# A helical minibinder against a Mesorhizobium acetyltransferase

The target is a putative acetyltransferase from Mesorhizobium, and the binder is a helical miniprotein of 65 residues.

Target sequence: MLDLRMLEKNTTVIRPATGKELPDLSVIIATAFETYRGAIPDRALSRYIALSADLDQHKGRGDIMVLESAGKVVGSVVYYPKAGDEGLGLPAGWAGIRTLAVHPSARGRGFGRSLIEYCIERARREGHGTIGLHTAEFMKHAVALYRALSFGRCPQYDLWASDILNIDSASEDILVTAYKRTL

Starting binder sequence: NFSEEEEKYLEEMSKFYYYLEKKGSPEWEEVKEIHKKLLFGEEPSKKVIKEFLEVKKRVLEEEKQ

Predicted starting complex, target first:
Amino acid sequence: MLDLRMLEKNTTVIRPATGKELPDLSVIIATAFETYRGAIPDRALSRYIALSADLDQHKGRGDIMVLESAGKVVGSVVYYPKAGDEGLGLPAGWAGIRTLAVHPSARGRGFGRSLIEYCIERARREGHGTIGLHTAEFMKHAVALYRALSFGRCPQYDLWASDILNIDSASEDILVTAYKRTL
Amino acid sequence: NFSEEEEKYLEEMSKFYYYLEKKGSPEWEEVKEIHKKLLFGEEPSKKVIKEFLEVKKRVLEEEKQ
Repeated sequence: MLDLRMLEKNTTVIRPATGKELPDLSVIIATAFETYRGAIPDRALSRYIALSADLDQHKGRGDIMVLESAGKVVGSVVYYPKAGDEGLGLPAGWAGIRTLAVHPSARGRGFGRSLIEYCIERARREGHGTIGLHTAEFMKHAVALYRALSFGRCPQYDLWASDILNIDSASEDILVTAYKRTL
Repeated sequence: NFSEEEEKYLEEMSKFYYYLEKKGSPEWEEVKEIHKKLLFGEEPSKKVIKEFLEVKKRVLEEEKQ
């Protein structure tokens, strides 16, 4: 008998999110980042989740892409054709990546990798010489993925979370680390 | 833009920040302020790098005690 779970593994699509999907996608993003609870101060994580789940911030500037597996949205990434439009200080001529998220129930199946590879290939096709992103080192699996895909540190574009979130710079701050990949 | 030396020390500062932050050492705040000085270019880079190295030396020597 055909194993339907194996067929589901092979039926993936990366496509733009629809407007109707955005509320459910915000929940997926929040659920994905909630798994970091305890790795950084509680209030800092809550503010980061609120920022990341606010998909309206990308309107007109970033393309919200979803990964669909067997007809179900299980992950997302935001692709910026002009990284400068992201507003976090990356050079305007780069492509940019924001808010990689895979629902916890769908992890370990290569979906995060597929989403980042999509962004790399799209940036290459669009003629970019560089693609960049920000992350934080407590996101160990994401950092490992970026390094495996040949992203490297570009420390001159690092940020402190208190400069972009409403958090206490004395007790809640987090270094937000920049990475780039040559295309 | 940043020189290779400046990029090296921005990375060294970030690594030392994570070391201190994991330990709960209050000196992470000091390293953060030095990192900002280098990142924003508010003072000559060699002065800022020297300040960092002095903090790092002090903290690591205190740990030997």

The site on the target consists mostly of loops. It includes the nonpolar stretch from G38 to P41, the pair E137 and F138, and a region from R153 to T177 that mixes hydrophobic and charged side chains.

All structures and effects on binding described here are computed, not measured in a laboratory. Each candidate is made from the current lead, the best design so far, and compared with it. Every change is in the binder.

## The N-terminus and helix 1

Candidate 1 carries L10I and Y18R, and there is reason to expect that they weaken binding. One change moves a side-chain branch closer to the backbone, and the other replaces an aromatic ring with a flexible cation. Neither this candidate nor the starting design can be placed reliably on the target, so contacts cannot explain the result. The starting design remains the current lead.

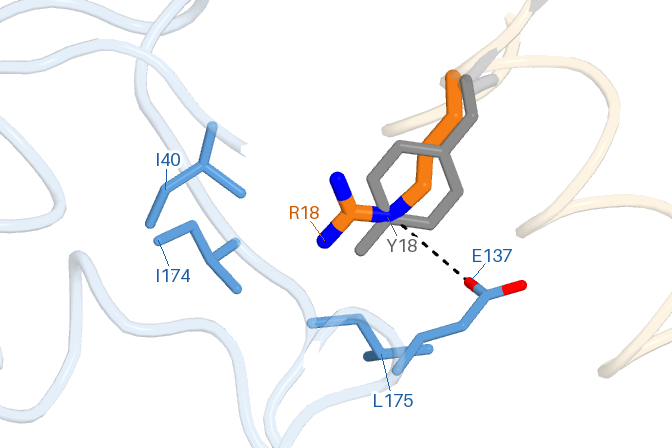
Y18R near target I40, E137, I174 and L175, with the old binder laid onto the new pose, the old side chain gray, the new one orange and target residues blue. Throughout, dashed lines are the polar contacts of just the one model drawn; only those that persist from model to model count as bonds in the text.

In candidate 2, with F2G and E11A, the predicted interaction is weakened. The N-terminal loop loses a ring and gains flexibility, while helix 1 loses a negative charge. The binding arrangement is still uncertain, and neither change is kept.

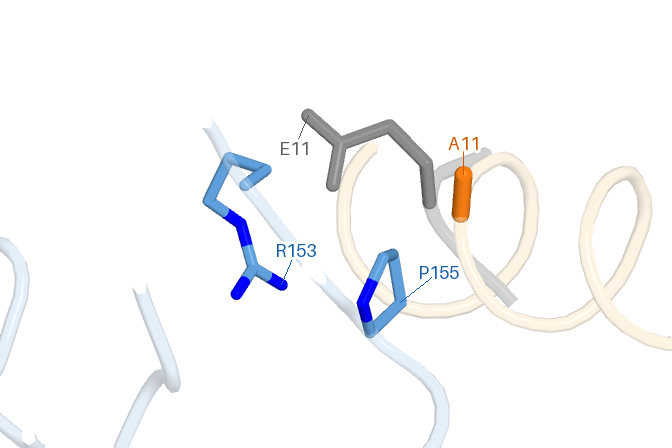
E11A, shown with target R153 and P155.

For candidate 3, with E7Q and L10R, the interface is expected to bind worse. Both changes make helix 1 more positive, and the second removes a hydrophobic side chain. Without a dependable model of the complex the cause stays open, and the pair is dropped.

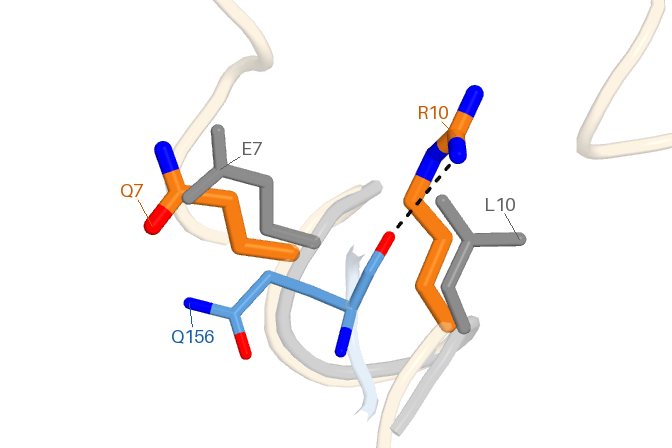
L10R and E7Q with target Q156, the old binder superimposed on the new pose.

## Helix 2 and its surroundings

Candidate 4 combines L10F and W28H, and predicted binding moves downward. Helix 1 gains a ring, while helix 2 trades a broad indole for a smaller, more polar imidazole. No trustworthy contacts show which matters, and the starting design stays in place.

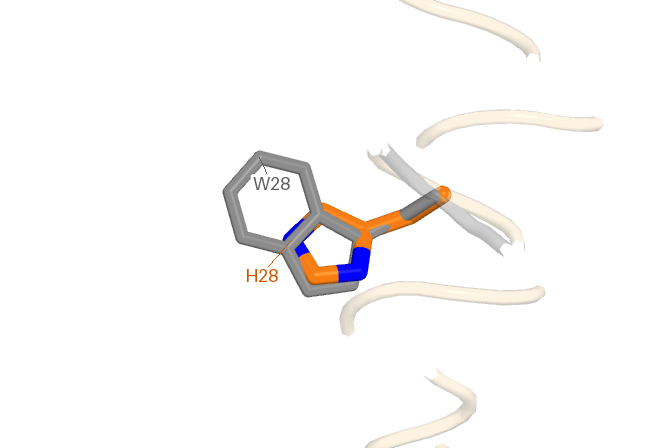
W28H, with the old binder laid onto the new pose and no target residue near enough to draw.

Candidate 5 brings F2D and L39M, which are expected to make binding weaker. An acid replaces the loop's aromatic ring, and a flexible thioether replaces a branched hydrocarbon in helix 2. The binder's placement remains unresolved, so no lost contact can be blamed. Both changes are discarded.

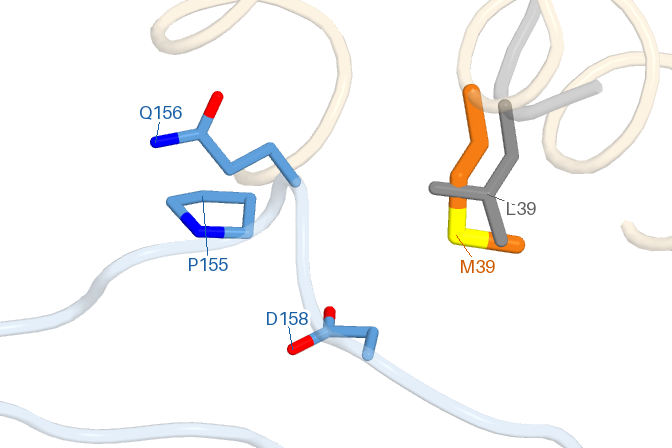
L39M beside target P155, Q156 and D158.

In candidate 6, with E27P and F40K, the modelled interaction is strengthened. Neither new residue keeps a consistent contact with the target, so the gain has no direct explanation at the interface. Proline might steady the beginning of helix 2, and lysine might suit an exposed position better than phenylalanine, but their effects cannot be separated. This candidate becomes the current lead.

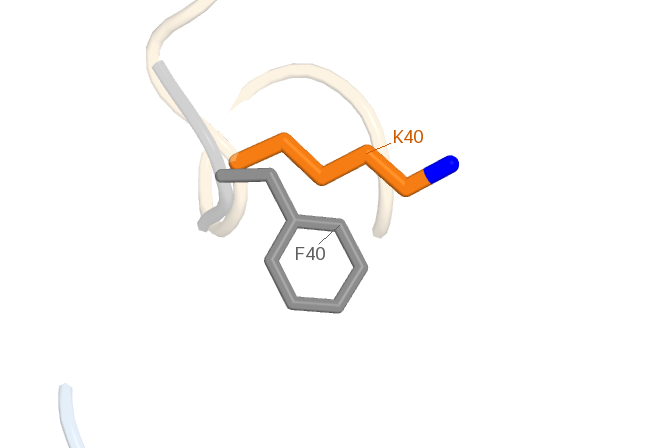
F40K, with no target residue close enough to be shown.

For candidate 7, with E21A and L39I, the interface is predicted to bind worse. In the current lead, binder E21 grazes target D173 and binder L39 rests against target Q156. The candidate has no reliable placement, leaving the fate of those contacts unknown, and the current lead stands.

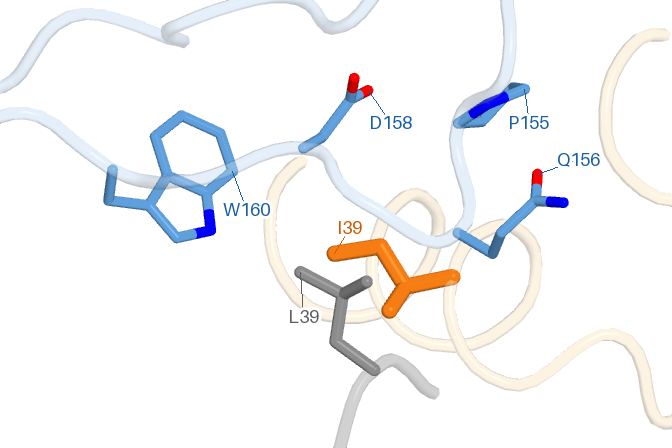
L39I with target P155, Q156, D158 and W160.

## The target's G38–P41 loop and W160 surface

Candidate 8 carries K22L alone, and predicted binding shows no clear movement. Binder K22 lies near the like charge of target K140. Leucine removes that pairing but finds no lasting partner, while binder Y18 gains a hydrogen bond to the backbone of target E137. These apparent benefits yield no net advantage, and the candidate is not adopted.

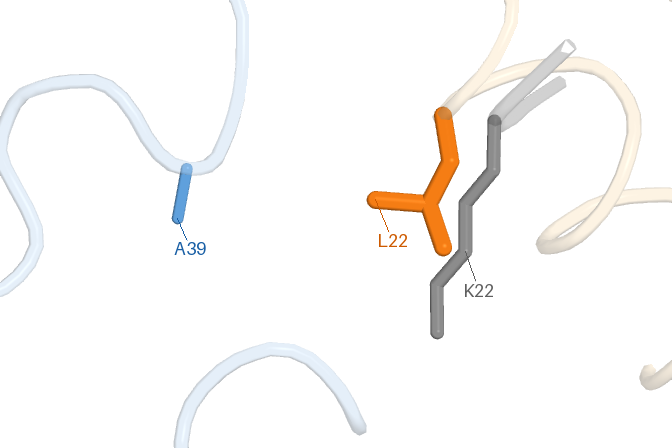
K22L, shown with target A39.

Candidate 9 pairs E21A with H35Y, and there is reason to expect stronger binding. Binder A21 lies against target P41, where the glutamate had only skimmed the acidic target D173. Binder H35 had both touched and hydrogen-bonded to target W160. The longer tyrosine contacts target W160 and L175 and forms hydrogen bonds with target R153 and D158, so its ring and hydroxyl appear well matched to this mixed surface.

The whole binder also shifts. Its F2 reaches target P155, its Y18 moves from target E137 to I40, and its K22 bonds to the backbone of target G38. Binder E7 loses a hydrogen bond to target Q156, and binder E11 leaves target R153. Neither change can take sole credit, and both enter the current lead.

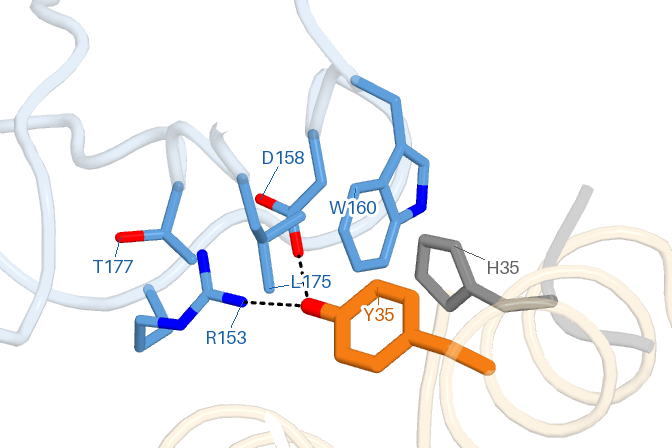
H35Y among target R153, D158, W160, L175 and T177.

In candidate 10, with K32R and K36P, the predicted interaction is greatly weakened. Both binder lysines lie against target W160. Binder K32 also hydrogen-bonds to target S162 and forms a salt bridge with target D173, while binder K36 pairs with target D163. The candidate cannot be positioned with confidence. Proline gives up a charge and probably distorts helix 2, though the arginine may contribute too. Neither is retained.

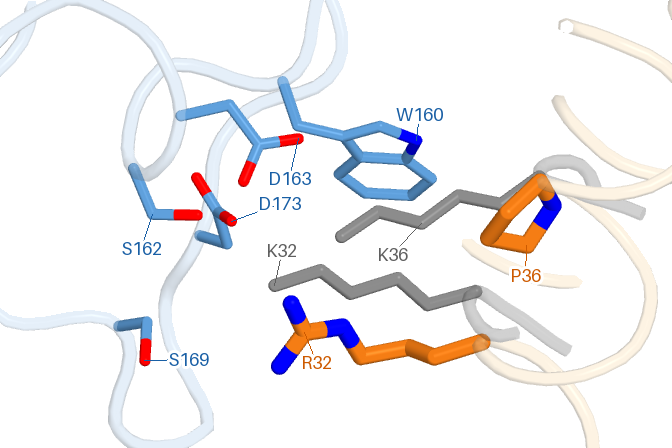
K32R and K36P laid onto the earlier design's pose, with target W160, S162, D163, S169 and D173.

For candidate 11, with Y18W and K22D, the interface is expected to bind far worse. Binder Y18 rests on target I40 and hydrogen-bonds to the backbone of target L175, while binder K22 engages target G38 and A39. No dependable arrangement survives the changes. The bulkier tryptophan lacks tyrosine's hydroxyl, and aspartate offers a short, charged side chain to a nonpolar loop. Either could be costly, and both are rejected.

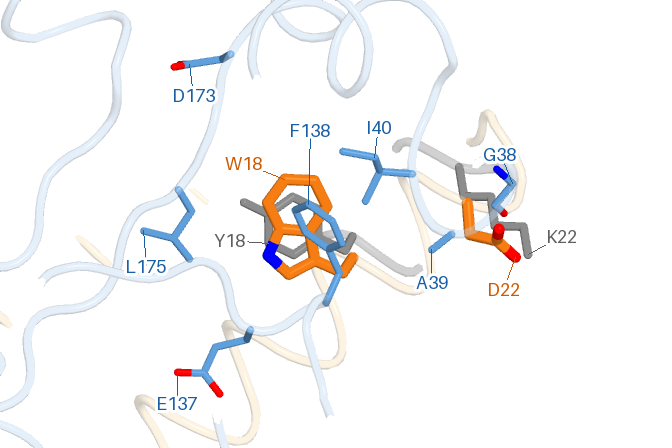
Y18W and K22D with target residues including G38, A39, I40 and L175.

Candidate 12 introduces F2W and Y17R, and predicted binding falls steeply. In the current lead, binder F2 covers target P155 and Q156. Binder Y17 lies against target W160 and D173 and bonds to the latter's backbone. Enlarging one ring or replacing the other may spoil this fit, but the candidate's placement is too uncertain to say. The current lead is unchanged.

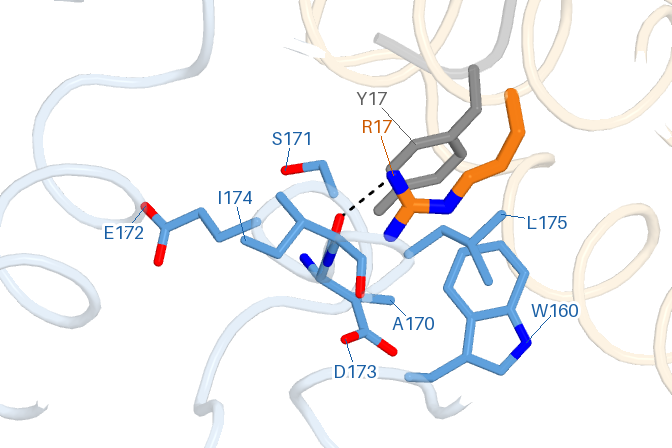
Y17R beside target W160 and the stretch from A170 to L175.

Candidate 13 returns to K22L alone, and here the change is expected to strengthen binding. The binder's lysine had touched target A39 and bonded to the backbone of target G38. Leucine surrenders that bond but spreads across target A39, I40 and P41, a good chemical match for a hydrocarbon side chain. The same change makes little predicted difference in candidate 8, which suggests that the intervening shift brings this patch within reach. L22 joins the current lead.

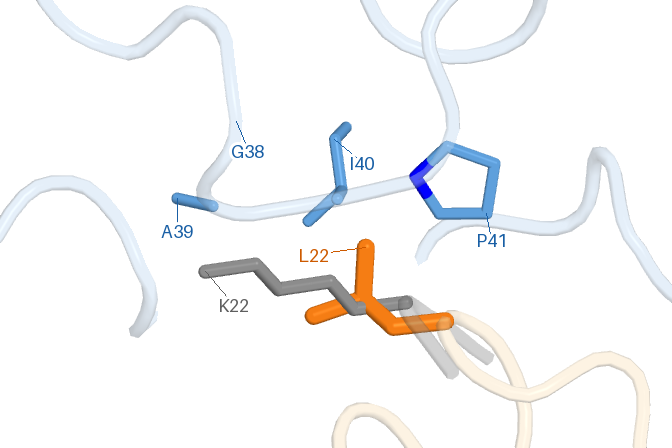
K22L with target G38, A39, I40 and P41.

## Target P155 and the binder's aromatic contacts

In candidate 14, with E11H and L39I, the modelled interaction is strengthened. Binder position 11 exchanges a glancing contact with target R147 for one with target E137, and binder position 39 sits against target P155 before and after. These small differences do not explain the gain. L39I also appears in the unsuccessful candidate 7, with another partner and background, so its own contribution is unknown. Both changes are carried forward.

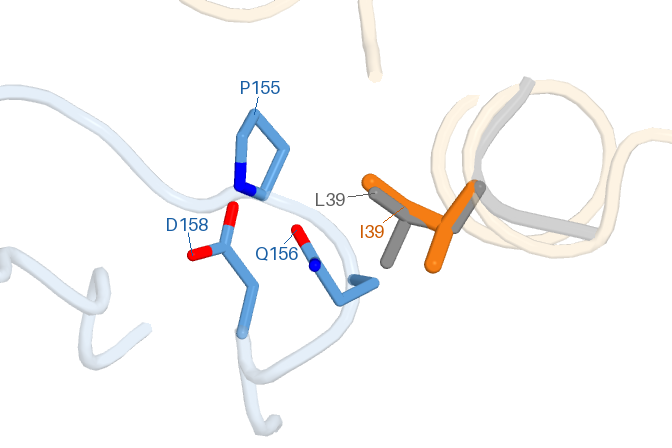
L39I next to target P155, Q156 and D158.

For candidate 15, with E7A and Y17F, the interface is predicted to bind worse. Alanine loses the faint contacts of binder E7 with target R153 and P155. Binder Y17 now rests only on target W160, and phenylalanine keeps that contact while adding target D173. Elsewhere, binder W28 gains target S171, and binder Y35 no longer presses against target D158. This mixed exchange points to no clear cause, and the pair is set aside.

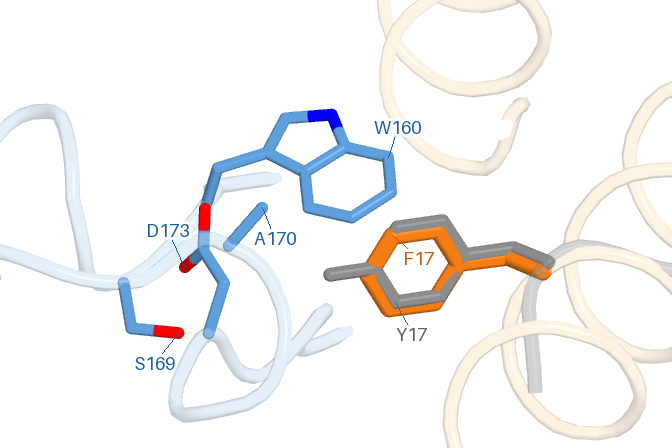
Y17F with target W160, S169, A170 and D173.

Candidate 16 combines F2N and K36R, and predicted binding stays about level. Binder F2 had covered target P155 and Q156, whereas asparagine only brushes target R153 and P155. Arginine preserves the lysine's contact with target W160 and salt bridge to D163, and adds a hydrogen bond to target S162. Binder E7 gains a salt bridge to target R147 and binder Y17 a bond to the backbone of target A170, but binder L22 leaves target A39. Gains and losses may cancel, and the current lead is retained.

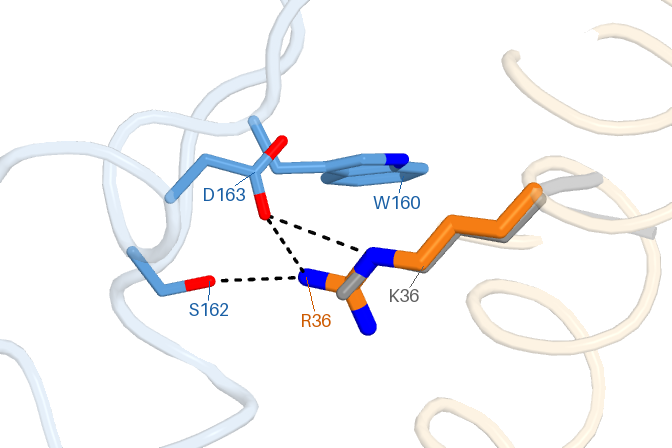
K36R beside target W160, S162 and D163.

Candidate 17 carries E7K and Y18K, and there is reason to expect much weaker binding. Binder position 7 loses its marginal contacts with target R153 and P155. Binder K18 merely grazes target A39, giving up tyrosine's contact with target I40 and its bond to the backbone of target L175. Binder L22 also slips off target P41, although binder Y17 gains a bond to the backbone of target A170. Loss of the tyrosine is a plausible cause, but the charge reversal cannot be excluded. Neither change is kept.

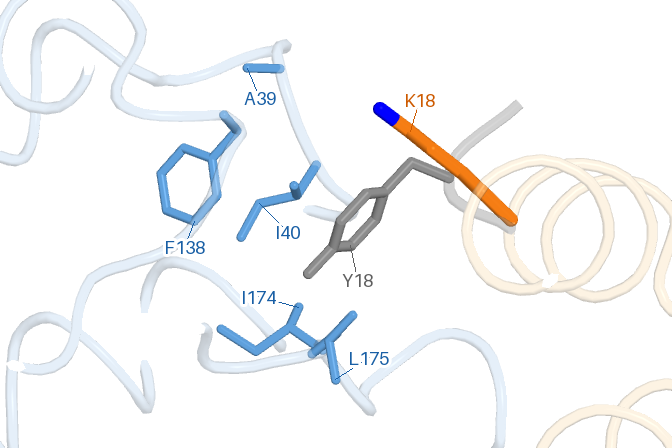
Y18K with target A39, I40, F138, I174 and L175.

In candidate 18, with F2L and A21G, the predicted interaction is greatly weakened. Binder L2 keeps target P155 but loses Q156, and glycine scarcely reaches target P41, which alanine had met directly. Binder Y17 gains a bond to the backbone of target A170 and binder W28 reaches target S171, while binder Y35 loses its packing against target D158. Thinner nonpolar contact and glycine's tendency to loosen a helix may both contribute. The pair is discarded.

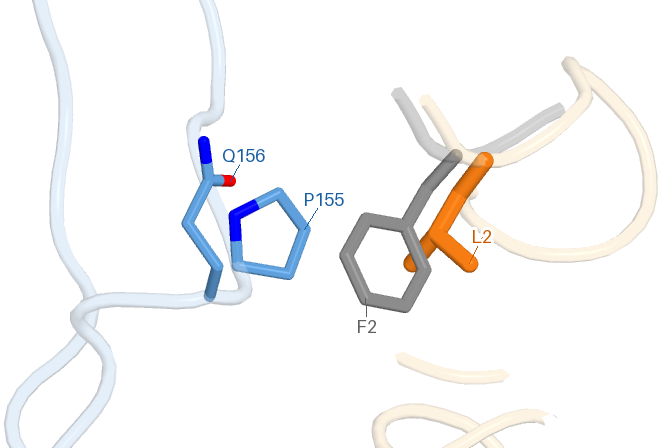
F2L beside target P155 and Q156.

## The interface as a whole

The best design overall is candidate 14, which is predicted to bind far better than the starting design and has a confidently modelled interface. It carries E11H, E21A, K22L, E27P, H35Y, L39I and F40K.

Final binder sequence: NFSEEEEKYLHEMSKFYYYLALKGSPPWEEVKEIYKKLIKGEEPSKKVIKEFLEVKKRVLEEEKQ

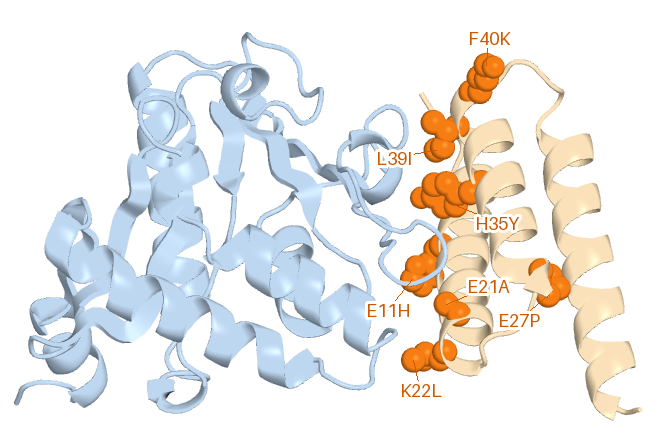
The whole final complex, with the target pale blue, the binder pale orange and side chains that differ from the start as orange spheres.

Around target W160, the predictions favor aromatic rings and long cationic side chains. Binder Y17 and Y35 supply the rings, with Y35 also hydrogen-bonding to target R153 and D158. Binder K32 and K36 lie against the tryptophan and pair with target D173 and D163, respectively, and arginine appears able to fill the role at position 36. Nearby, binder W28 covers target S169 and A170.

At the target's A39–P41 patch, the predictions favor nonpolar contact from a small alanine at binder position 21 and a leucine at 22. Tyrosine at binder position 18 links target I40 to the backbone of target L175. Target P155 is likewise met by hydrophobic side chains, the binder's F2, L10 and I39.

The predictions disfavor proline at binder position 36, glycine at 21, aspartate at 22, arginine at 17 and the tested replacements of Y18, and no candidate that replaces binder F2 improves on the current lead. These cautions all come from paired changes, so each is an inference. They also depend on the binding arrangement, since leucine at position 22 brings a predicted gain only when it reaches the target's nonpolar loop.